The target was a Crp/Fnr family transcriptional regulator from Dyella, possibly just one domain of it: MEPTSSMLGEIRATRELQIRTVIEQAPWFEGGRPETLAALLDHATARQLRRGDSLSRSGERIQQLTLIIDGVLEVSFTARSGRRHITGYAVQGELFNLVPFMDGQGAGRDTVALTDTLILQLSRPLVTTLMAEDPALSAGITLLLCQRSRHTYDALTDTALLSLRQRLVRMLLHLGSQVGRPRADGIHLLPKMSQTQLAEYVGGSRTKINQELKQLEQEEIIKVAYSKIVIRDEARLMAIAIDR

The starting binder was a nanobody of 125 residues: QVQLVESGGGSVQAGGSLRLSCAASGNTSDIVLLGWFRQGPGKEREGVASINLKTGKIYYTDSVKGRFTISQDNAKNTIYLQMNSLKPEDTAMYFCAGMGKYHSGPTRGYLQFYWGRGTQVTVSS

Here is the predicted structure of the unmutated complex.
């Protein structure tokens, strides 16, 4: 049974409200003009990715800026050996591929949809025009790039100064906030991550990561089964993460 | 960025009560967890209580369970620590601390941590 024209109009209005809400709440849009929001809604392209669909590959020339409306993108690179290394996730409200879009130097990583993902794709003429016409948008994107630069510097500092336990705990908290699903028994991390993947993500040996995971599990702070991680006590993770 | 300002510290006799507050200002929408830490004379800093601002889940260290209550007022971006049945062992500088998230451009996300300046709590015997 096909929907009526009234039902189709309601579905389109619901999607538009979802997109509007994401843009309005995004930190990079703070202070943006109503005309900028209207232009994004009118001229951007909505695209539904199915789980497993590729968004971009390393080296690919990026012609469109991506805004994630709903869902999760998984970011990785493929080593010369052919092995795929997960390096991060991108979630609702995030501008993805911003750097290669801005500097034209090709995507740095491979990106696939971890879940069914709704994105908004923004053409270069659209973005360029809106940044020129709306100083708040230009400032917001600039501040986002500054924040990402600080994250990179802080991550390097953390590797030098924090214990492996603290780095692992901080990674678990971040994954929990990004890709965690709250349940009665804790926060279930959406991606499955092996001890090897966790060690590569955190920057430590597989053996030492396994020891730290076992200790956290013995303390009932997490549960690990078949590479699935459940955060049982997020507040105790925070206490460990904050202690320096 | 985010600033955390504590208030409500002071001196009380054992068995007394105090209520601490921590007001958060700045880009508070990115804060995920807020909590209280304390550092007693000659001791290392320890976690006391925390609250997840998204889920409302609360943690207490064992030594304060049943005596301390953390709560939040979202309208004012403020959390509170109600401290009842205070003991001399609770004497410490109490710090508000927060955890927020950054979006990462490189390869992994990063958490931003915020600290207040602290407020002194002194419990006399």
């Amino acid at each position: 049974m096909e929907p009526t024209s009234s039902m189709l109009g309601e579905i389109r209005a619901t999607r538009e409200l979802q997109i509007r809400t994401v843009i309005e709440q995004a930190p990079w849009f703070e202070g943006g003009r109503p005309e900028t929001l209207a232009a994004l809604l009118d001229h951007a392209t909505a695209r539904q990715l199915r789980r497993g669909d590729s968004l971009s590959r390393s080296g690919e020339r990026i012609q469109q800026l991506t805004l994630i409306i709903d869902g999760v993108l998984e970011v990785s690179f493929t080593a010369r050996s052919g092995r795929r290394h997960i390096t991060g996730y991108a979630v609702q409200g995030e501008l993805f591929n911003l750097v290669p879009f801005m500097d034209g130097q090709g995507a740095g990583r491979d990106t696939v949809a971890l879940t069914d993902t709704l994105i908004l794709q923004l053409s270069r003429p659209l973005v360029t025009t809106l940044m020129a016409e709306d100083p708040a948008l230009s400032a917001g994107i600039t501040l986002l790039l500054c924040q990402r630069s600080r994250h990179t510097y802080d991550a390097l500092t953390d590797t030098a100064l924090l214990s492996l336990r603290q780095r692992l705990v901080r990674m678990l908290l971040h994954l929990g906030s990004q890709v965690g699903r709250p349940r009665a028994d804790g926060i279930h991390l959406l991606p499955k991550m092996s001890q090897t993947q966790l060690a590569e993500y955190v920057g430590g040996s597989r053996t030492k990561i396994n020891q730290e995971l076992k200790q956290l599990e013995q303390e009932e702070i997490i549960k690990v089964a078949y590479s699935k991680i459940v955060i049982r006590d997020e507040a105790r993770l925070m206490a460990i993460a904050i202690d320096r | 960025q985010v600033q955390l300002v504590e208030s409500g510290g002071g001196s009380v006799q054992a068995g007394g009560s105090l209520r601490l507050s921590c007001a958060a200002s700045g880009n508070t929408s990115d804060i995920v967890l807020l909590g209280w830490f304390r550092q007693g004379p000659g001791k290392e800093r320890e976690g006391v209580a925390s609250i997840n601002l998204k889920t409302g889940k609360i943690y207490y260290t064992d030594s304060v369970k049943g005596r301390f209550t953390i709560s939040q007022d979202n309208a004012k971006n403020t959390i509170y620590l109600q401290m009842n049945s205070l003991k001399p062992e609770d004497t410490a500088m109490y710090f508000c601390a927060g955890m927020g998230k950054y979006h990462s451009g490189p390869t992994r996300g990063y958490l931003q941590f915020y600290w207040g300046r602290g407020t002194q709590v002194t419990v006399s015997s």

Let us begin with the site, numbering each chain sequentially rather than by an antibody scheme. The binder's CDR3 loop reached the target's His151, Asp154 and Tyr201 and lay along a helix bearing Arg170, Leu173 and His174. CDR1, CDR2 and the framework residues Phe37 and Trp115 met another target helix, around Glu234 to Ile242.

Every structure and outcome here was computed, and none was measured. In each round, a script made substitutions in the best design so far, which we call the parent.

## Round 1: L33M and Y102W

Our model estimated that L33M with Y102W did not appreciably change binding. The binder's Met33 kept the leucine's contacts with target Glu234 and Met238 and added Ala235. Trp102, like the tyrosine, rested on target His151, and it also reached Gln147. Both substitutions preserved the side chain's character, and the extra reach brought no evident benefit. The parent stayed.

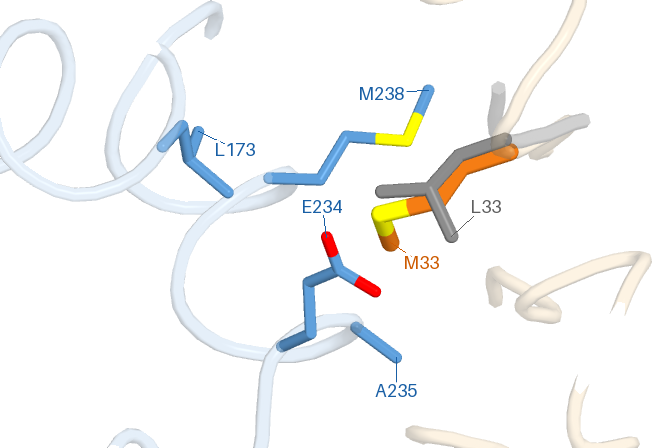
L33M near target Glu234, Ala235 and Met238, with the old side chain gray, the new one orange and target residues blue. The close-ups each come from a single predicted structure, whose polar contacts are dashed; the description keeps to bonds found in a majority of the models.

## Round 2: Y102V and T107N

With Y102V and T107N applied, predicted binding was reduced. In the parent, Tyr102 had leaned on target His151, while Thr107 only grazed Thr87, Gly88 and Arg109. The variant could not be placed reliably, so there were no new contacts to read, and neither substitution could be singled out. Both were dropped.

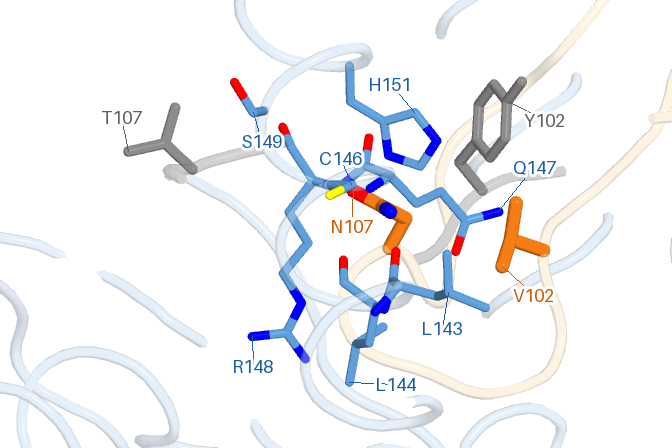
Y102V and T107N, laid onto the parent's pose near target Gln147, Arg148 and His151.

## Round 3: K101V, H103P, P106S and G109F

The binder bearing K101V, H103P, P106S and G109F outperformed the parent in the prediction, and its pose shifted. Where the binder's Lys101 had merely brushed target Ser177, valine packed against His174, Ser177 and Gln178. Pro103 gave up the histidine's backbone hydrogen bond to target His151 and settled against Glu94. Position 106 stayed peripheral.

At binder position 109, a glycine that had scarcely touched the target became a ring lying against its Met171, His174 and Tyr201. Burying a phenylalanine among sulfur-containing and aromatic side chains plausibly helped, but the substitutions came together and shared the credit. All four were carried forward.

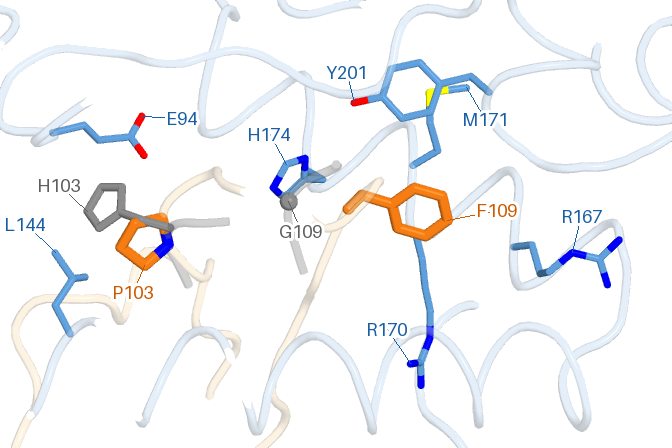
G109F and H103P, with target Glu94, Met171, His174 and Tyr201.

## Round 4: K57I

Our model estimated that K57I left binding about the same. The binder's lysine had skimmed target Arg183, Ala184 and Gly186, whereas isoleucine packed on Pro182. Elsewhere, several CDR3 contacts disappeared, including the hydrogen bond from Tyr110 to target Asp154. Gains and losses may have cancelled, and we kept the parent.

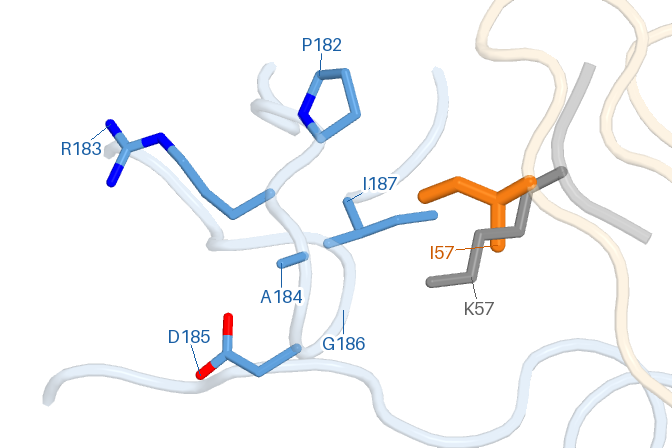
K57I beside the target stretch from Pro182 to Ile187.

## Round 5: Y59H

With Y59H applied, binding was presumably maintained. The binder's tyrosine had covered target Asp233, Glu234 and Ala235, and the smaller histidine kept only Asp233. Meanwhile, the CDR3 backbone gained hydrogen bonds to target His151 and Thr152, while Tyr110 again lost its bond to Asp154. The larger ring seemed dispensable here, but the parent stood.

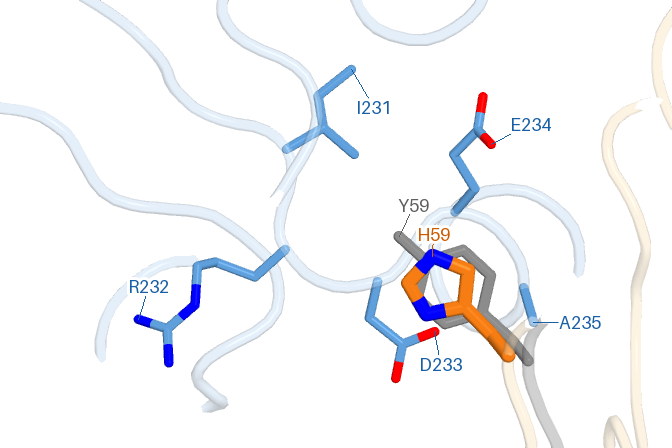
Y59H alongside target Asp233, Glu234 and Ala235.

## Round 6: S50E

The binder bearing S50E was predicted to fall far short of the parent. Its Ser50 had sat just at the edge of target Ala235, and with glutamate there, no dependable pose emerged. A longer, negatively charged side chain may have been crowded against that helix or repelled by the target's Glu234. Serine was retained.

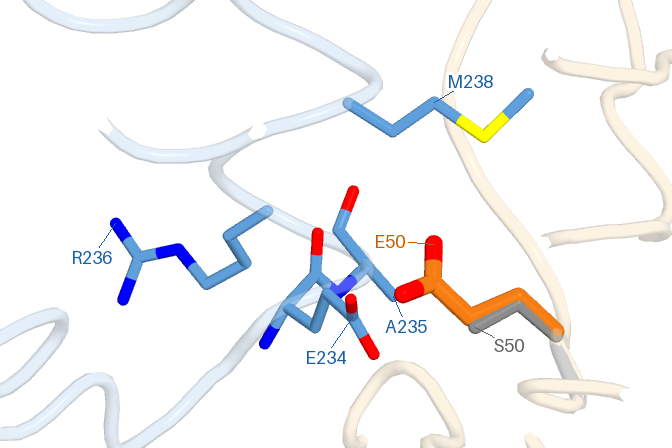
S50E, laid onto the parent's pose near target Glu234, Ala235 and Met238.

## Round 7: T55F and G105S

Our model estimated that T55F with G105S boosted binding. The binder's Thr55 had rested on target Pro182, and phenylalanine spread across Gly180, Pro182 and Ile187, a nonpolar patch well suited to a flat ring. Nearby, binder Lys54 gained a hydrogen bond to the backbone of target Ser177. Position 105 only exchanged a glancing contact with target Arg148 for one with Thr152. The contacts pointed toward the phenylalanine, though it was never tested alone. Both substitutions entered the parent.

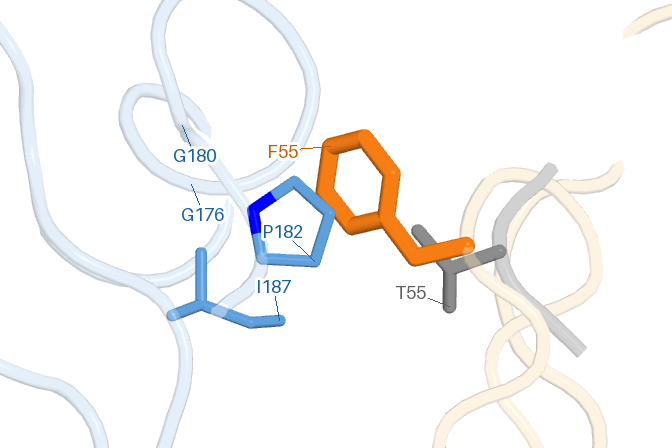
T55F with target Gly180, Pro182 and Ile187.

## Round 8: Y102P

With Y102P applied, predicted binding was enhanced. Proline packed on target His151 just as tyrosine had, so an aromatic ring was not required. Around it, the binder's Val101 regained target His174 and Ser177, lost in the previous round, while releasing Gln178, and Ser105 reached target Ala90. Proline restricts the backbone, and it may have held CDR3 in a shape that fitted the site. This became the parent.

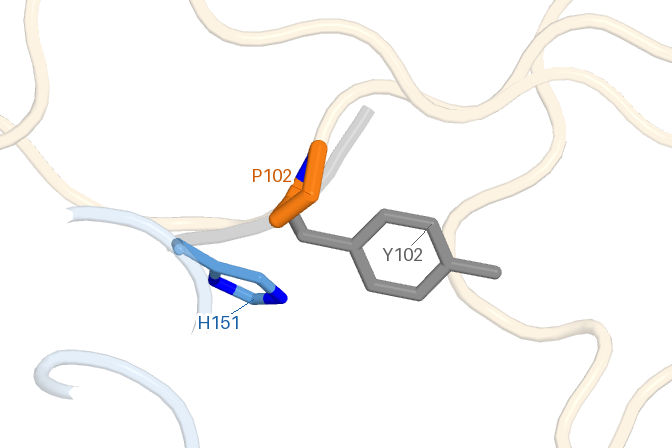
Y102P next to target His151.

## Round 9: N27T, G98N, M99L and S105D

The binder bearing N27T, G98N, M99L and S105D underperformed the parent by a wide predicted margin, and it had no trustworthy pose. The parent's Asn27 and Gly98 had hardly met the target, but Met99 had packed on target Leu173 and Met238. Ser105 had lain against target Ala90 and Phe96, with a backbone hydrogen bond to Glu94. An aspartate beside that glutamate was a reasonable suspect, though any of the four could have contributed. None was kept.

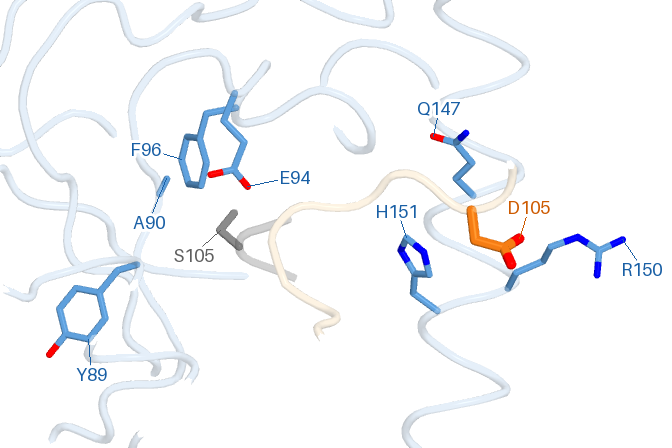
S105D, laid onto the parent's pose near target Ala90, Glu94 and Phe96.

## Round 10: R108G

Our model estimated that R108G strengthened binding. In the starting design, this binder arginine had hydrogen-bonded to target Thr87 and Tyr201, but by now it only brushed Ala155 and Tyr201. Glycine itself made little contact, and the gains came elsewhere. The binder's Ser104 bonded to the backbone of target Tyr89, the Pro102 backbone to His174, and Tyr59 to Glu234, although Lys57 lost contacts. Shedding a bulky, underused side chain probably let the loop settle closer. Glycine was carried forward.

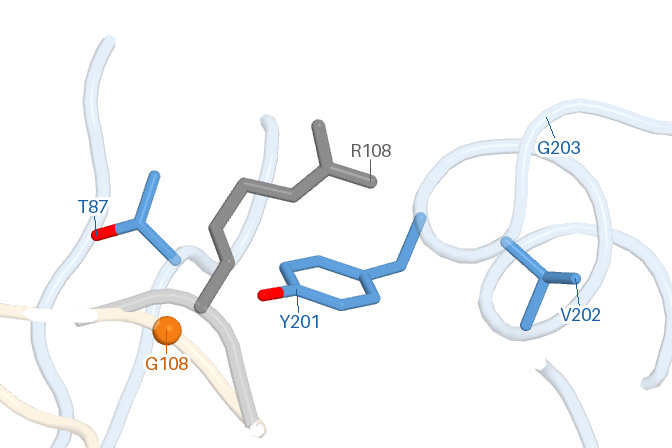
R108G near target Thr87 and Tyr201.

## Round 11: S104G, S105G, S106A and F113V

With S104G, S105G, S106A and F113V applied, binding was presumably reduced. Binder position 104 lost its hydrogen bonds to target Tyr89 and Gln178, making a backbone bond to Glu94 instead. Position 105 kept its backbone bonds but lost its hydroxyl bond to target Glu94 and its packing on Ala90 and Phe96. Ala106 still met target Arg148.

The binder's Phe113 had spanned target Arg170, Met238, Ala241 and Ile242, while valine reached only Ile242. Polar and nonpolar contacts went together, so we could not apportion the loss. The parent remained.

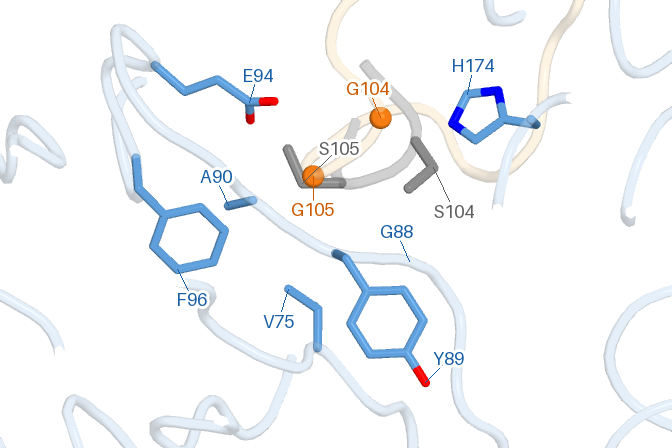
S104G and S105G, with target Tyr89, Ala90, Glu94 and Phe96.

## Round 12: M99I

The binder bearing M99I underperformed the parent in the model. Its methionine had bridged two target helices through Leu173 and Met238. Isoleucine kept Met238 and picked up Ile242, but let go of Leu173. Both residues are hydrophobic, so shape probably mattered, with the long, unbranched chain reaching where a branched one could not. That reading also fitted round 9, where leucine was among the substitutions. Methionine stayed.

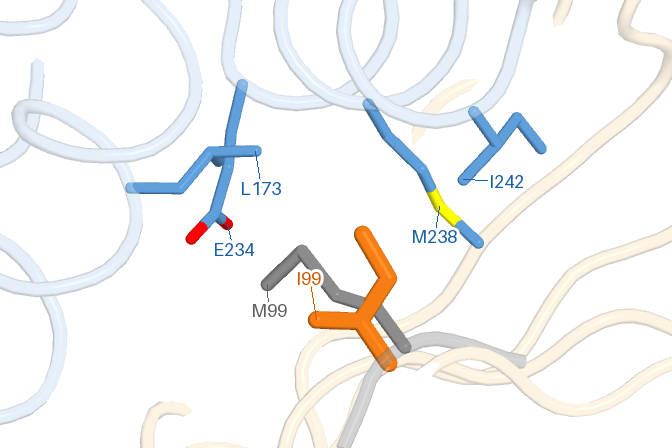
M99I among target Leu173, Met238 and Ile242.

## Round 13: L34M

Our model estimated that L34M made little difference to binding. Neither side chain at this binder position touched the target consistently. Binder Val32 lost target Ser177, and Tyr59 lost its hydrogen bond to Glu234, which suggested that neither contact was essential. We stayed with the parent.

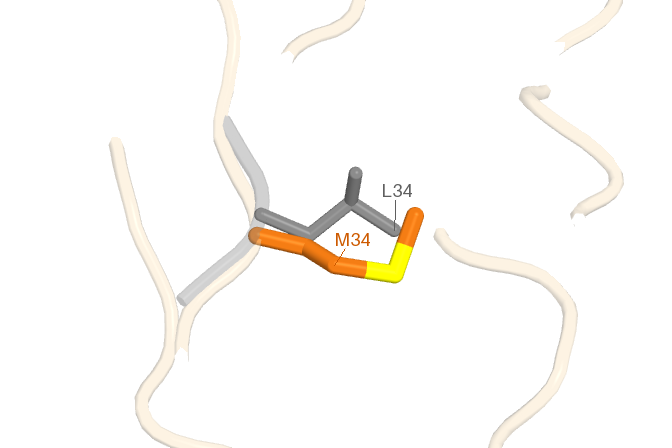
L34M, with no target residue close enough to be drawn.

## Round 14: S29Y

With S29Y applied, expected binding was roughly maintained. The binder's serine had made no lasting contact, and tyrosine reached target Pro27, outside the main site. An isolated contact at the rim apparently added little, and the substitution was not adopted.

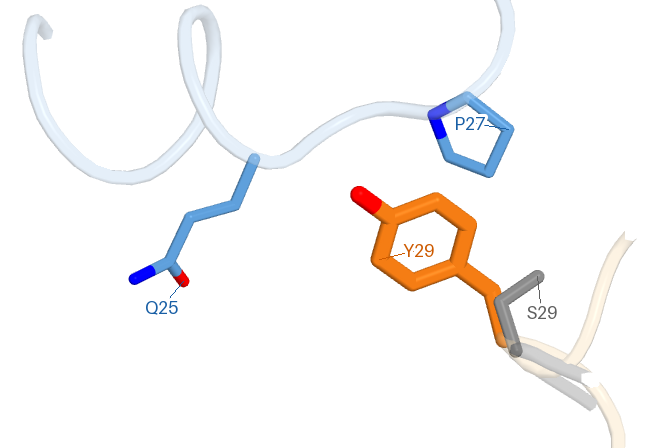
S29Y near target Gln25 and Pro27.

## Round 15: P102A

The binder bearing P102A was predicted to bind less well than the parent. Alanine still touched target His151, but its backbone no longer bonded to His174, and binder Ser105 lost a backbone bond to target Arg109. Recall that tyrosine and tryptophan had also reached His151, so that contact alone could not explain proline's advantage. Its constraint on the loop was the likelier reason, and proline was kept.

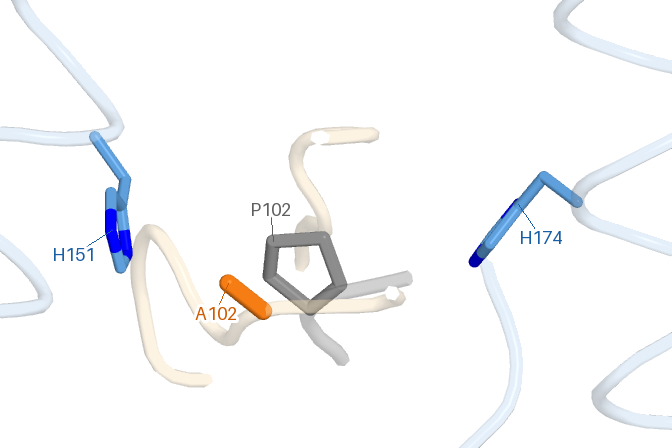
P102A with target His151 and His174.

## The resulting design

The best design overall came from round 10 and carried T55F, K101V, Y102P, H103P, G105S, P106S, R108G and G109F. It was predicted to bind far better than the start, with a confidently modelled interface.

Its sequence was: QVQLVESGGGSVQAGGSLRLSCAASGNTSDIVLLGWFRQGPGKEREGVASINLKFGKIYYTDSVKGRFTISQDNAKNTIYLQMNSLKPEDTAMYFCAGMGVPPSSSTGFYLQFYWGRGTQVTVSS

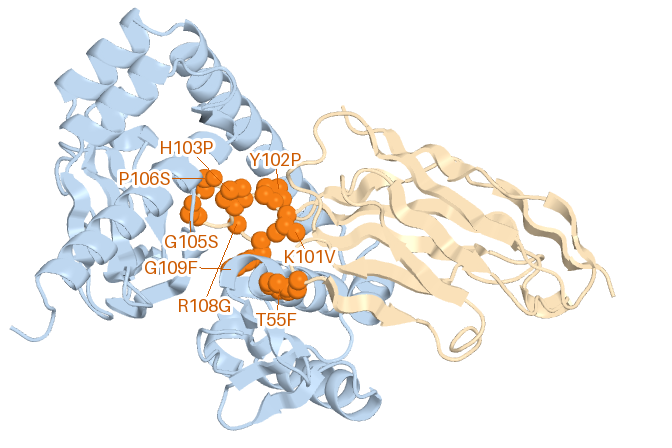
The whole final complex, with the target pale blue, the binder pale orange and side chains that differ from the start as orange spheres.

So what did this target want? The predictions favored hydrophobic coverage of its helices: binder Phe109 against target Met171, His174 and Tyr201, Val101 and Leu111 around His174, an unbranched Met99 between Leu173 and Met238, and Phe113 across Arg170 and Ile242. Binder Phe55 covered target Pro182 and Ile187, while Leu33, Phe37, Tyr110 and Trp115 kept their original partners.

They also favored a well-shaped CDR3, with proline at 102, glycine at 108, and serines at 104 and 105 hydrogen-bonding to target Tyr89, Glu94 and Gln178. They argued against glutamate at binder position 50, isoleucine at 99 and alanine at 102 and, less certainly, against aspartate at 105 or trimming those serines and Phe113. Extra contacts at the rim, on their own, brought little predicted gain.